Reading a minibinder interface on a Burkholderiales G domain-containing protein, swap by swap

The residue to notice on this site is a tryptophan. It sits in a loop near a phenylalanine, and together they offer a greasy, aromatic patch next to the exposed edge of a strand. Around that patch the character changes quickly: lysines and glutamates lie close by, so a binder has to satisfy oil and charge within a short distance.

The target is a G domain-containing protein from Burkholderiales, and the sequence used may be only one domain of it. The binder is a 70-residue minibinder. Structures and outcomes alike were computed, and nobody has yet checked any of them at the bench.

Target sequence: MRKIFLITGFNNWGKTTLLSDLFGVKAFRKTVPQYYKGHPFLVMPQSNDDLLKKGYEDEFADRLEKFEKVNGRAKYIASAFCPTKEPSNNSIDILRELFKGDKIEILLLEHKWCGQAKLIIPEVSSFYSREKNVTLHSVSSKSAAGKLSQAQSIFNATLP
Starting binder: MKEKEPYPFKMKLKKKVTAEEYLNDPELKEKIREEIIEEFKKRFGEDIEVKEAFVIMVEDDGYVYVYVEV

The tryptophan is the target's Trp13, and its neighbor is Phe10. In the starting model, the binder's Met57 lay against both of them and against the target's Ala117. Met57 belongs to the binder's second strand, which ran along the target's strand edge: binder Ile56, Val58 and Asp60 formed backbone hydrogen bonds with target Ile120, Lys118 and Gln116. On the same strand, binder Phe54 covered target Glu123 and Phe127. The binder's first helix brought Ala19 to target Lys118, and Tyr22 and Leu23 to target Ile120. Each variant below was built on the best design so far and compared with it.

The first variant was A19W + E59Y. It was predicted to leave binding about where it was, so the start remained the best design so far. Binder Ala19, on helix 1, had touched only target Lys118; Trp19 reached Lys118, Ile120 and Pro122. On strand 2, binder Glu59 had merely grazed target Gln116 and Ala117, while Tyr59 settled against Ala117. The contacts don't explain why this extra coverage brought no predicted gain.

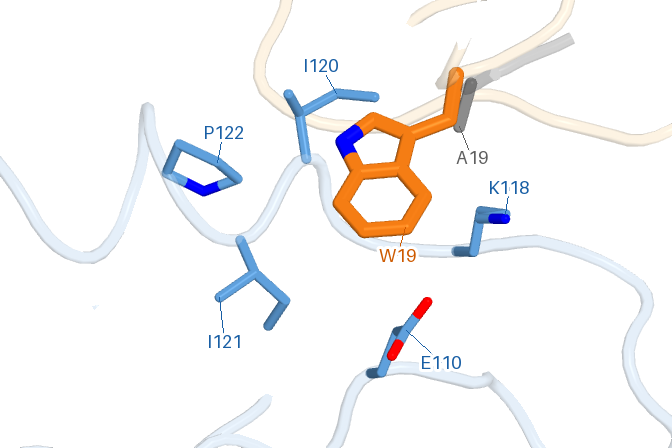
A19W in close-up, with the old side chain in gray, the new one in orange and the target's residues, including Lys118, Ile120 and Pro122, in blue. These views use one predicted model apiece and draw its polar contacts as dashes; the description keeps to bonds found in a majority of the models.

Next came F54D + M57F, both on strand 2. The pair was predicted to weaken binding by a large margin and was not kept. Binder Phe54 had covered target Glu123 and Phe127, and Met57 had filled the space by Phe10, Trp13 and Ala117. With both changed, the model could not place either new side chain reliably. One likely factor is that Asp54 would bring a negative charge toward Glu123, which is also negative, but the pair can't say which swap did the damage.

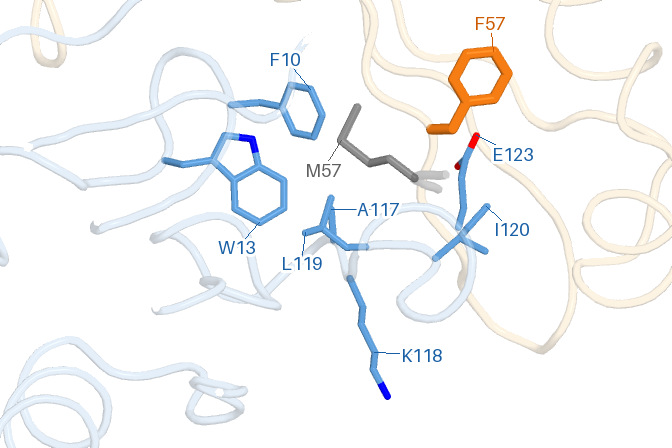
M57F in close-up, with the target's Phe10, Trp13 and Ala117 among the residues drawn.

A19L was then tried by itself. It was predicted to weaken binding greatly, and alanine stayed. The small Ala19 of the binder had rested on target Lys118, whereas Leu19 had no dependable position in the model. Size alone is a poor explanation, because the much larger tryptophan had been tolerated here alongside E59Y. The contacts leave this one open.

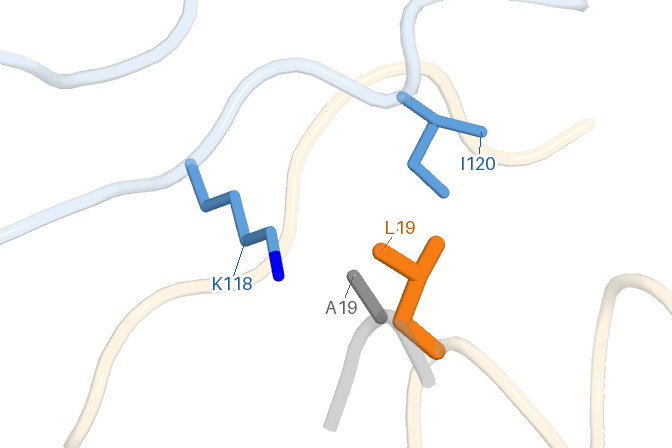
A19L in close-up, with the target's Lys118 and Ile120.

Y22I + K29P changed one residue on each of the binder's first two helices. The prediction was a large weakening of binding, so neither swap was carried forward. Binder Tyr22 had leaned on target Ile120, and binder Lys29 had formed a salt bridge with target Glu123. Neither replacement could be placed with confidence. Proline carries no charge to offer Glu123, which may have contributed, though the two swaps can't be separated here.

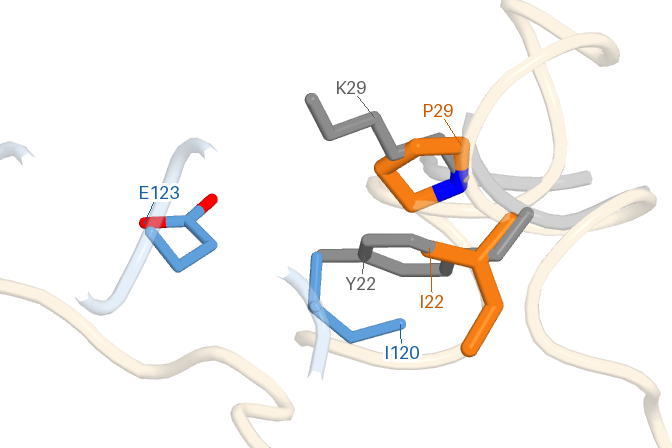
Y22I and K29P in close-up, with the target's Ile120 and Glu123.

Y67H, on the binder's third strand, was predicted to strengthen binding, and it became the best design so far. Tyr67 had sat against target Lys85 and Phe127, and His67 sat against the same two residues. Both side chains are aromatic rings, which fits the unchanged contacts, but nothing in those contacts accounts for the gain.

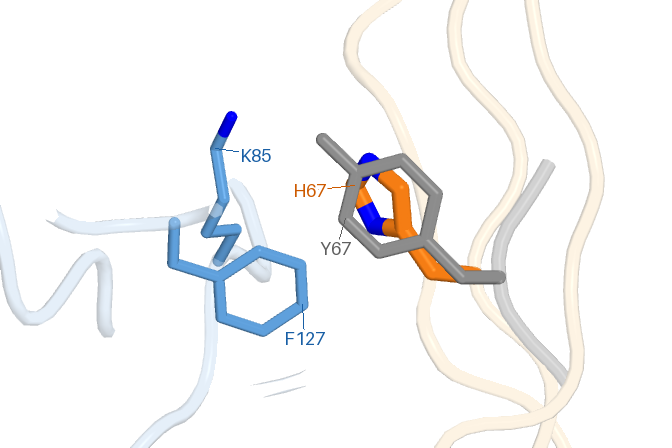
Y67H in close-up, with the target's Lys85 and Phe127.

P6Y + P8E followed, on the binder's first strand. Together they were predicted to strengthen binding, and both were carried forward. Binder Pro6 had only skimmed target Lys85, Glu86 and Pro87, while Tyr6 lay firmly against Lys85. Pro8 had touched Glu86; the side chain of Glu8 made hydrogen bonds to target Thr84 and to the backbone of Lys85, and it contacted Glu86 as well. Nearby, binder Lys4 gained a salt bridge with target Glu86 and contact with Pro87, while binder Glu5 lost its own contact with Pro87. A plausible reason is that glutamate brings a negative charge and hydrogen-bonding ability to a spot beside a lysine, neither of which proline's side chain has. The share owed to each swap is unknown.

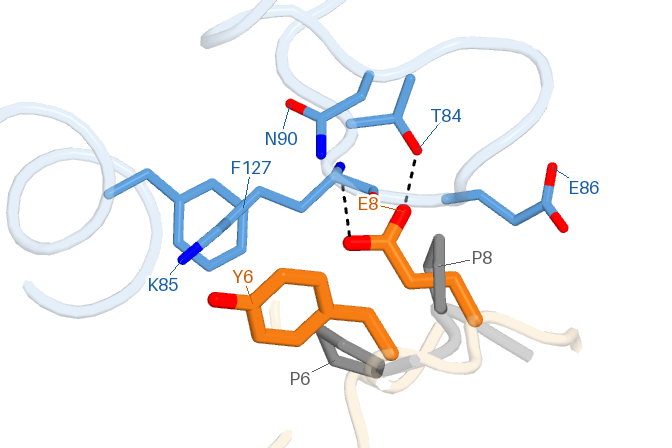
P6Y and P8E in close-up, with the target's Thr84, Lys85 and Glu86 among the residues drawn.

L23Y put a larger, more polar side chain on the binder's helix 1. It was predicted to weaken binding, and leucine was retained. Leu23 had nestled against target Ile120 and Pro122, but Tyr23 kept only Pro122. Binder Glu8 also lost its packing against target Lys85. The likely reason is that a compact, purely greasy side chain suits Ile120 better than a bulky ring bearing a hydroxyl.

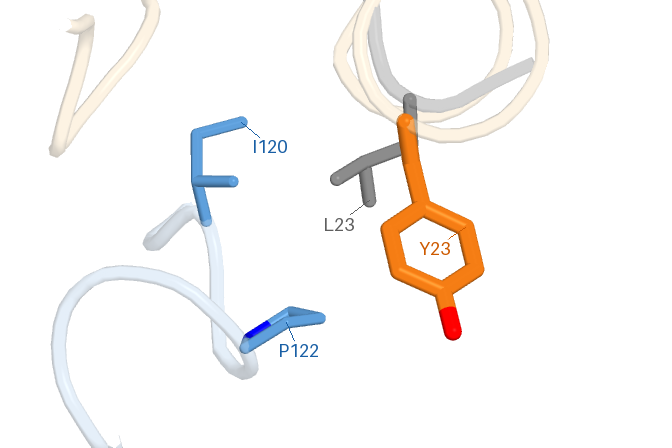
L23Y in close-up, with the target's Ile120 and Pro122.

A19M + M57Q changed the helix and the aromatic patch at once. It was predicted to weaken binding greatly, and the best design so far was unchanged. Binder Ala19 had been resting on target Lys118, and Met57 on Phe10, Trp13 and Ala117; the model gave neither replacement a trustworthy position. Glutamine is polar and may be a poor match for those aromatic neighbors, but this pair alone can't show that.

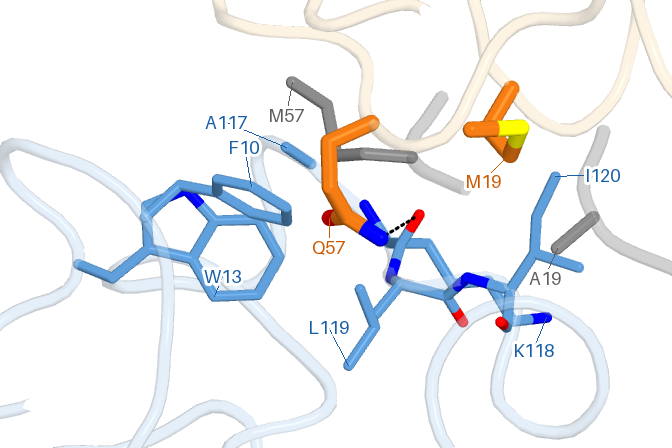
A19M and M57Q in close-up, with the target's Phe10, Trp13, Ala117 and Lys118 among the residues drawn.

A19M was also run alone. This variant, too, was predicted to weaken binding by a large margin, and alanine stayed once more. The contact between binder residue 19 and target Lys118 could no longer be modelled reliably. The swap is therefore enough by itself to produce a large predicted loss, which leaves the role of M57Q in the previous pair unresolved. As with leucine, the contacts don't reveal the cause.

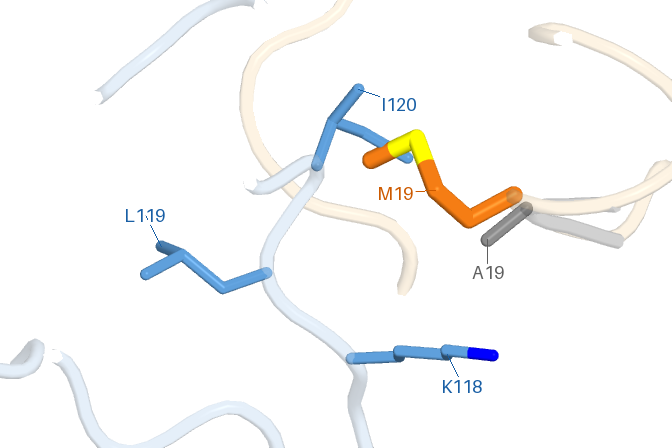
A19M in close-up, laid onto the earlier design's pose, with the target's Lys118, Leu119 and Ile120.

E20M + D60A removed two acidic side chains from the binder. The pair was predicted to weaken binding greatly and was dropped. Binder Glu20, on helix 1, had formed a salt bridge with target Lys118, while Met20 found no steady partner. At the loop position, Ala60 kept the backbone hydrogen bond with target Gln116 but lost the side chain's packing there. Elsewhere, the backbone of binder Glu8 gained a hydrogen bond to target Glu86, but the two like charges came close together, and the Lys4 salt bridge to Glu86 disappeared. Losing the charge partner for Lys118 probably mattered, though D60A may have contributed.

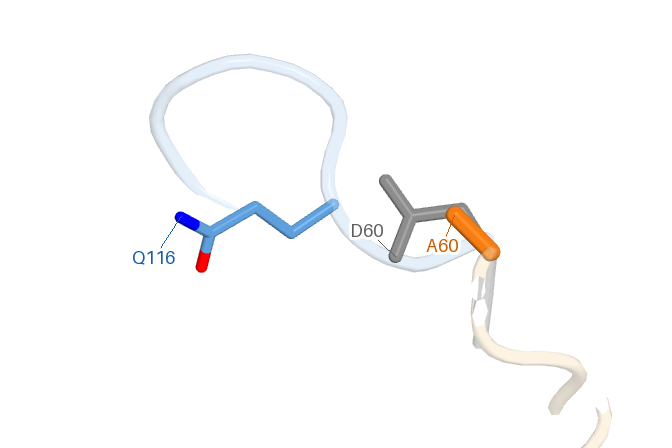
D60A in close-up, with the target's Gln116.

F54N tested the strand 2 phenylalanine by itself. It was predicted to weaken binding, so Phe54 stayed. The binder's phenylalanine had covered both target Glu123 and Phe127; Asn54 held on to Glu123 only. Asparagine is smaller and polar, which probably makes it a weak partner for the aromatic Phe127.

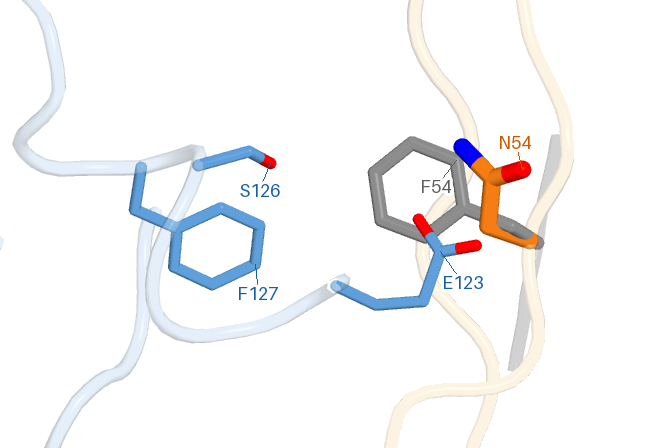
F54N in close-up, with the target's Glu123, Ser126 and Phe127.

M57E + D60A returned to the aromatic patch and the loop beside it. The predicted result was much weaker binding, and neither swap was adopted. Binder Met57 had been lying against target Phe10, Trp13 and Ala117, and Asp60 had packed and hydrogen-bonded through its backbone at Gln116. Neither new residue could be positioned with confidence. A charged glutamate is an unlikely fit beside two aromatic rings, but D60A was present as well, so the cause remains shared.

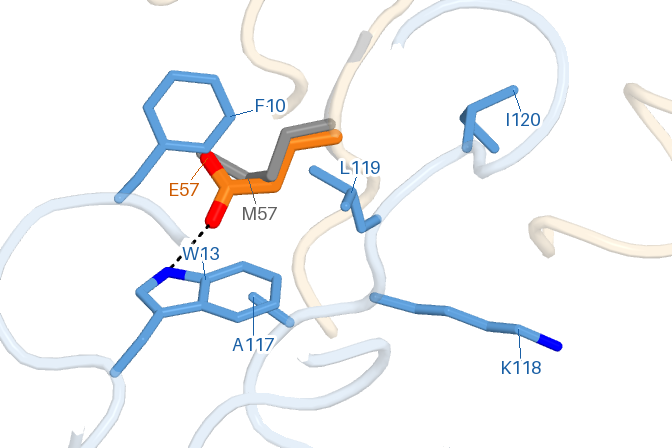
M57E in close-up, with the target's Phe10, Trp13 and Ala117 among the residues drawn.

V55F enlarged a strand 2 side chain. It was predicted to make little difference to binding, and valine remained. Binder Val55 had only skirted target Ile120 and Glu123, while Phe55 lay squarely on Ile120. Around it, binder Ile56 gained contact with target Glu123 and binder Tyr65 with target Thr84, but Met57 lost Ala117. The side chain of binder Glu8 exchanged its hydrogen bond to Thr84 for one to the backbone of Glu86. Gains and losses may simply have balanced.

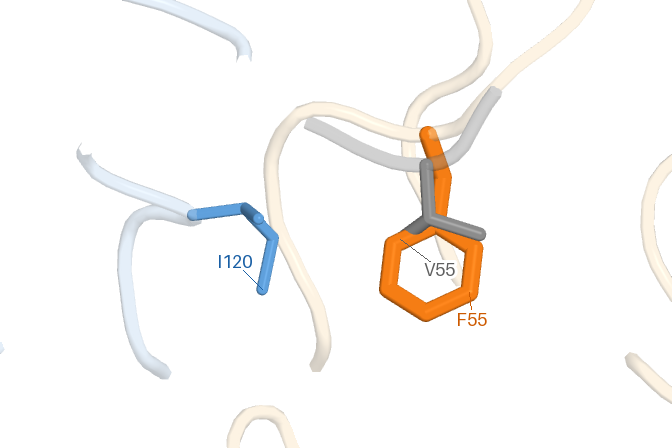
V55F in close-up, with the target's Ile120.

Y22I was now examined without K29P. It was predicted to weaken binding greatly, and tyrosine was kept. Binder Tyr22 had rested on target Ile120 and hydrogen-bonded to Glu123, whereas Ile22 hardly met Ile120 at all. The salt bridge between binder Lys4 and target Glu86 was lost too. Isoleucine's side chain cannot form a hydrogen bond with Glu123, a likely part of the loss. This swap alone was enough for a large predicted drop, so the effect of K29P in the earlier pair is still unknown.

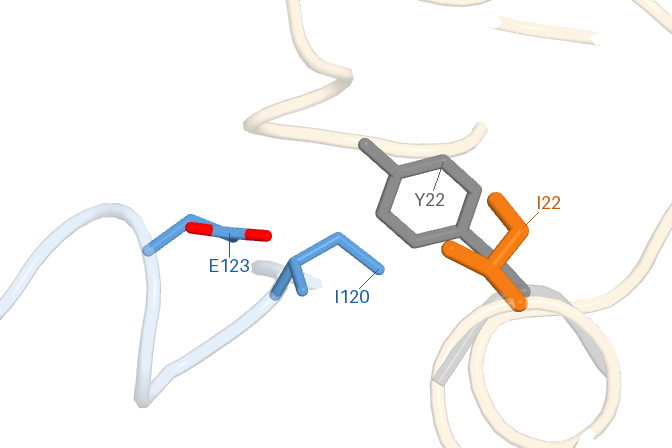
Y22I in close-up, with the target's Ile120 and Glu123.

K4Y + F54M came next. Binding was predicted to stay roughly level, and neither swap was taken up. Binder Lys4 had paired with target Glu86 and touched Pro87; Tyr4 kept only Pro87. Met54 held Glu123 but let go of Phe127. In exchange, binder Tyr22 gained contact with target Glu123 and binder Tyr65 a hydrogen bond to Glu86, although binder Glu8 now sat near that like-charged Glu86. These changes may have offset one another.

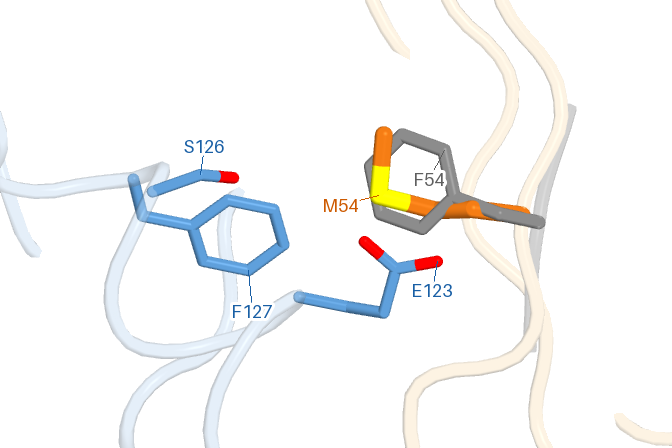
F54M in close-up, with the target's Glu123, Ser126 and Phe127.

L23I + Y65L adjusted helix 1 and strand 3 of the binder. The pair was predicted to strengthen binding, and it became the best design so far. Ile23 met the same target residues as Leu23 had, Ile120 and Pro122, and Leu65 stayed on target Phe10 just as Tyr65 had. Binder Glu8 even lost its hydrogen bond to the backbone of Lys85 and its packing there. The listed contacts therefore don't explain the improvement, and it can't be divided between the two swaps.

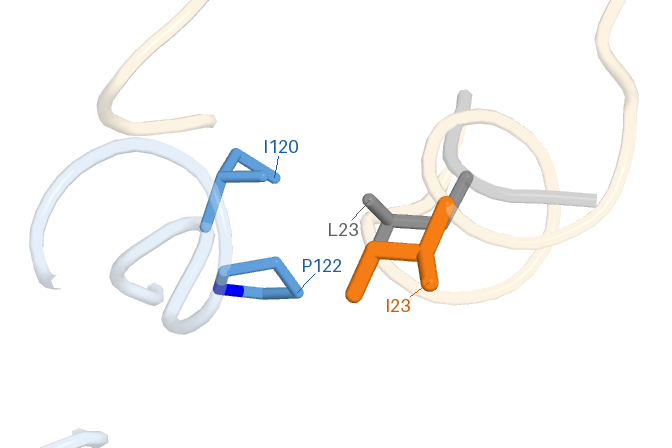
L23I in close-up, with the target's Ile120 and Pro122.

K4R + Y22H was built on that new best. It was predicted to weaken binding, and both original residues stayed. Arg4 touched target Pro87 just as Lys4 had. At position 22 of the binder, tyrosine had covered target Ile120 and Glu123, but histidine reached only Glu123. Binder Met57 also lost target Phe10. Histidine's smaller, more polar ring is probably less suited to Ile120, though K4R can't be fully excused.

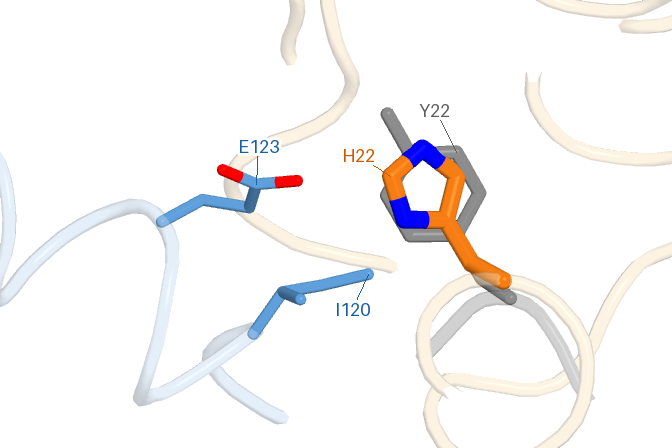
Y22H in close-up, with the target's Ile120 and Glu123.

V58I added a little bulk to the middle of strand 2. It was predicted to have no real effect on binding, and valine stayed. The backbone hydrogen bond between binder residue 58 and target Lys118 was preserved. Ile58 gained contact with target Ile120, just as binder Val55 lost it, so one greasy contact may have replaced another.

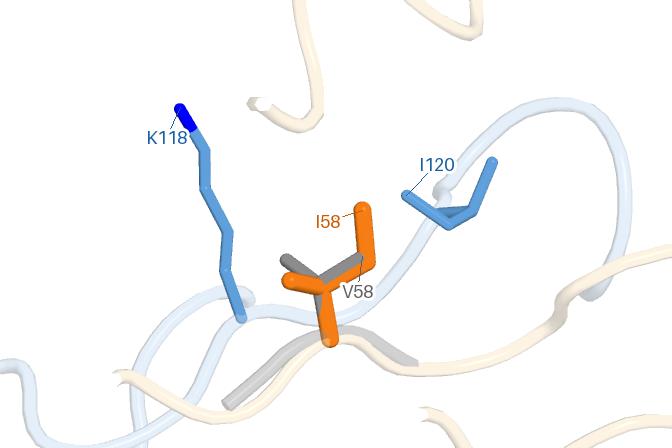
V58I in close-up, with the target's Lys118 and Ile120.

E59M replaced a charged strand 2 residue with a greasy one. The prediction showed binding essentially unchanged, and glutamate stayed in place. Both side chains only brushed target Gln116 and Ala117. A residue that meets so little of the target probably has little influence either way.

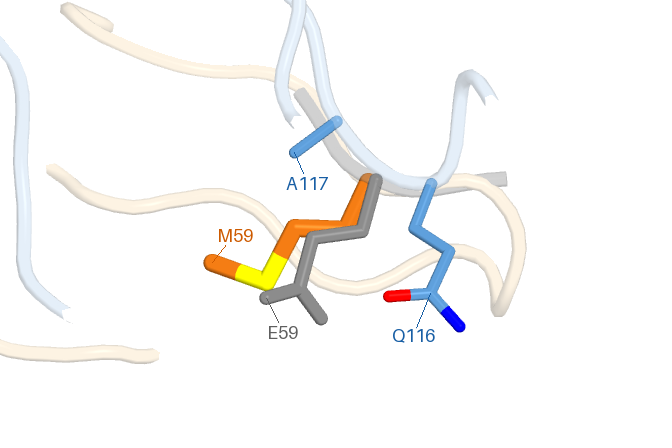
E59M in close-up, with the target's Gln116 and Ala117.

The overall best was thus the design that took in L23I + Y65L, on top of Y67H and P6Y + P8E. Compared with the start, it was predicted to strengthen binding by a large margin.

Final binder: MKEKEYYEFKMKLKKKVTAEEYINDPELKEKIREEIIEEFKKRFGEDIEVKEAFVIMVEDDGYVLVHVEV

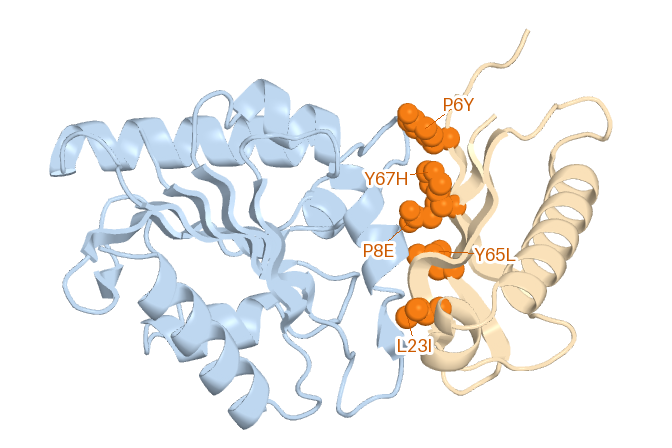
The whole final complex, with the target in pale blue, the binder in pale orange and the side chains that differ from the start as orange spheres.

What does this target want from a binder? On helix 1, the predictions favor a tyrosine at position 22, able to cover the target's Ile120 and reach Glu123. Isoleucine alone cost a great deal there, and histidine did worse in a pair. Position 23 favors a compact greasy residue against Ile120 and Pro122: tyrosine weakened the prediction, while isoleucine arrived in a pair that improved it. Position 19 is best left as alanine, since leucine and methionine each caused large predicted losses, although tryptophan passed without harm in a pair.

On strand 2, position 54 favors a greasy side chain over Glu123 and Phe127. Asparagine was worse, while methionine held level in a pair. Met57 looks well matched to Phe10 and Trp13, and every variant that replaced it fell sharply, but always with a second swap present, so that lesson is tentative. Positions 55, 58 and 59 tolerated the changes tried.

Near Lys85 and Glu86, the predictions favor the Tyr6 and Glu8 pair, and histidine over tyrosine at 67. Keeping Glu20 opposite Lys118, Asp60 beside Gln116 and Lys29 opposite Glu123 seems prudent, though none of these was tested alone. Above all, avoid putting polar or charged groups against the aromatic patch, and avoid giving up the tyrosine on helix 1.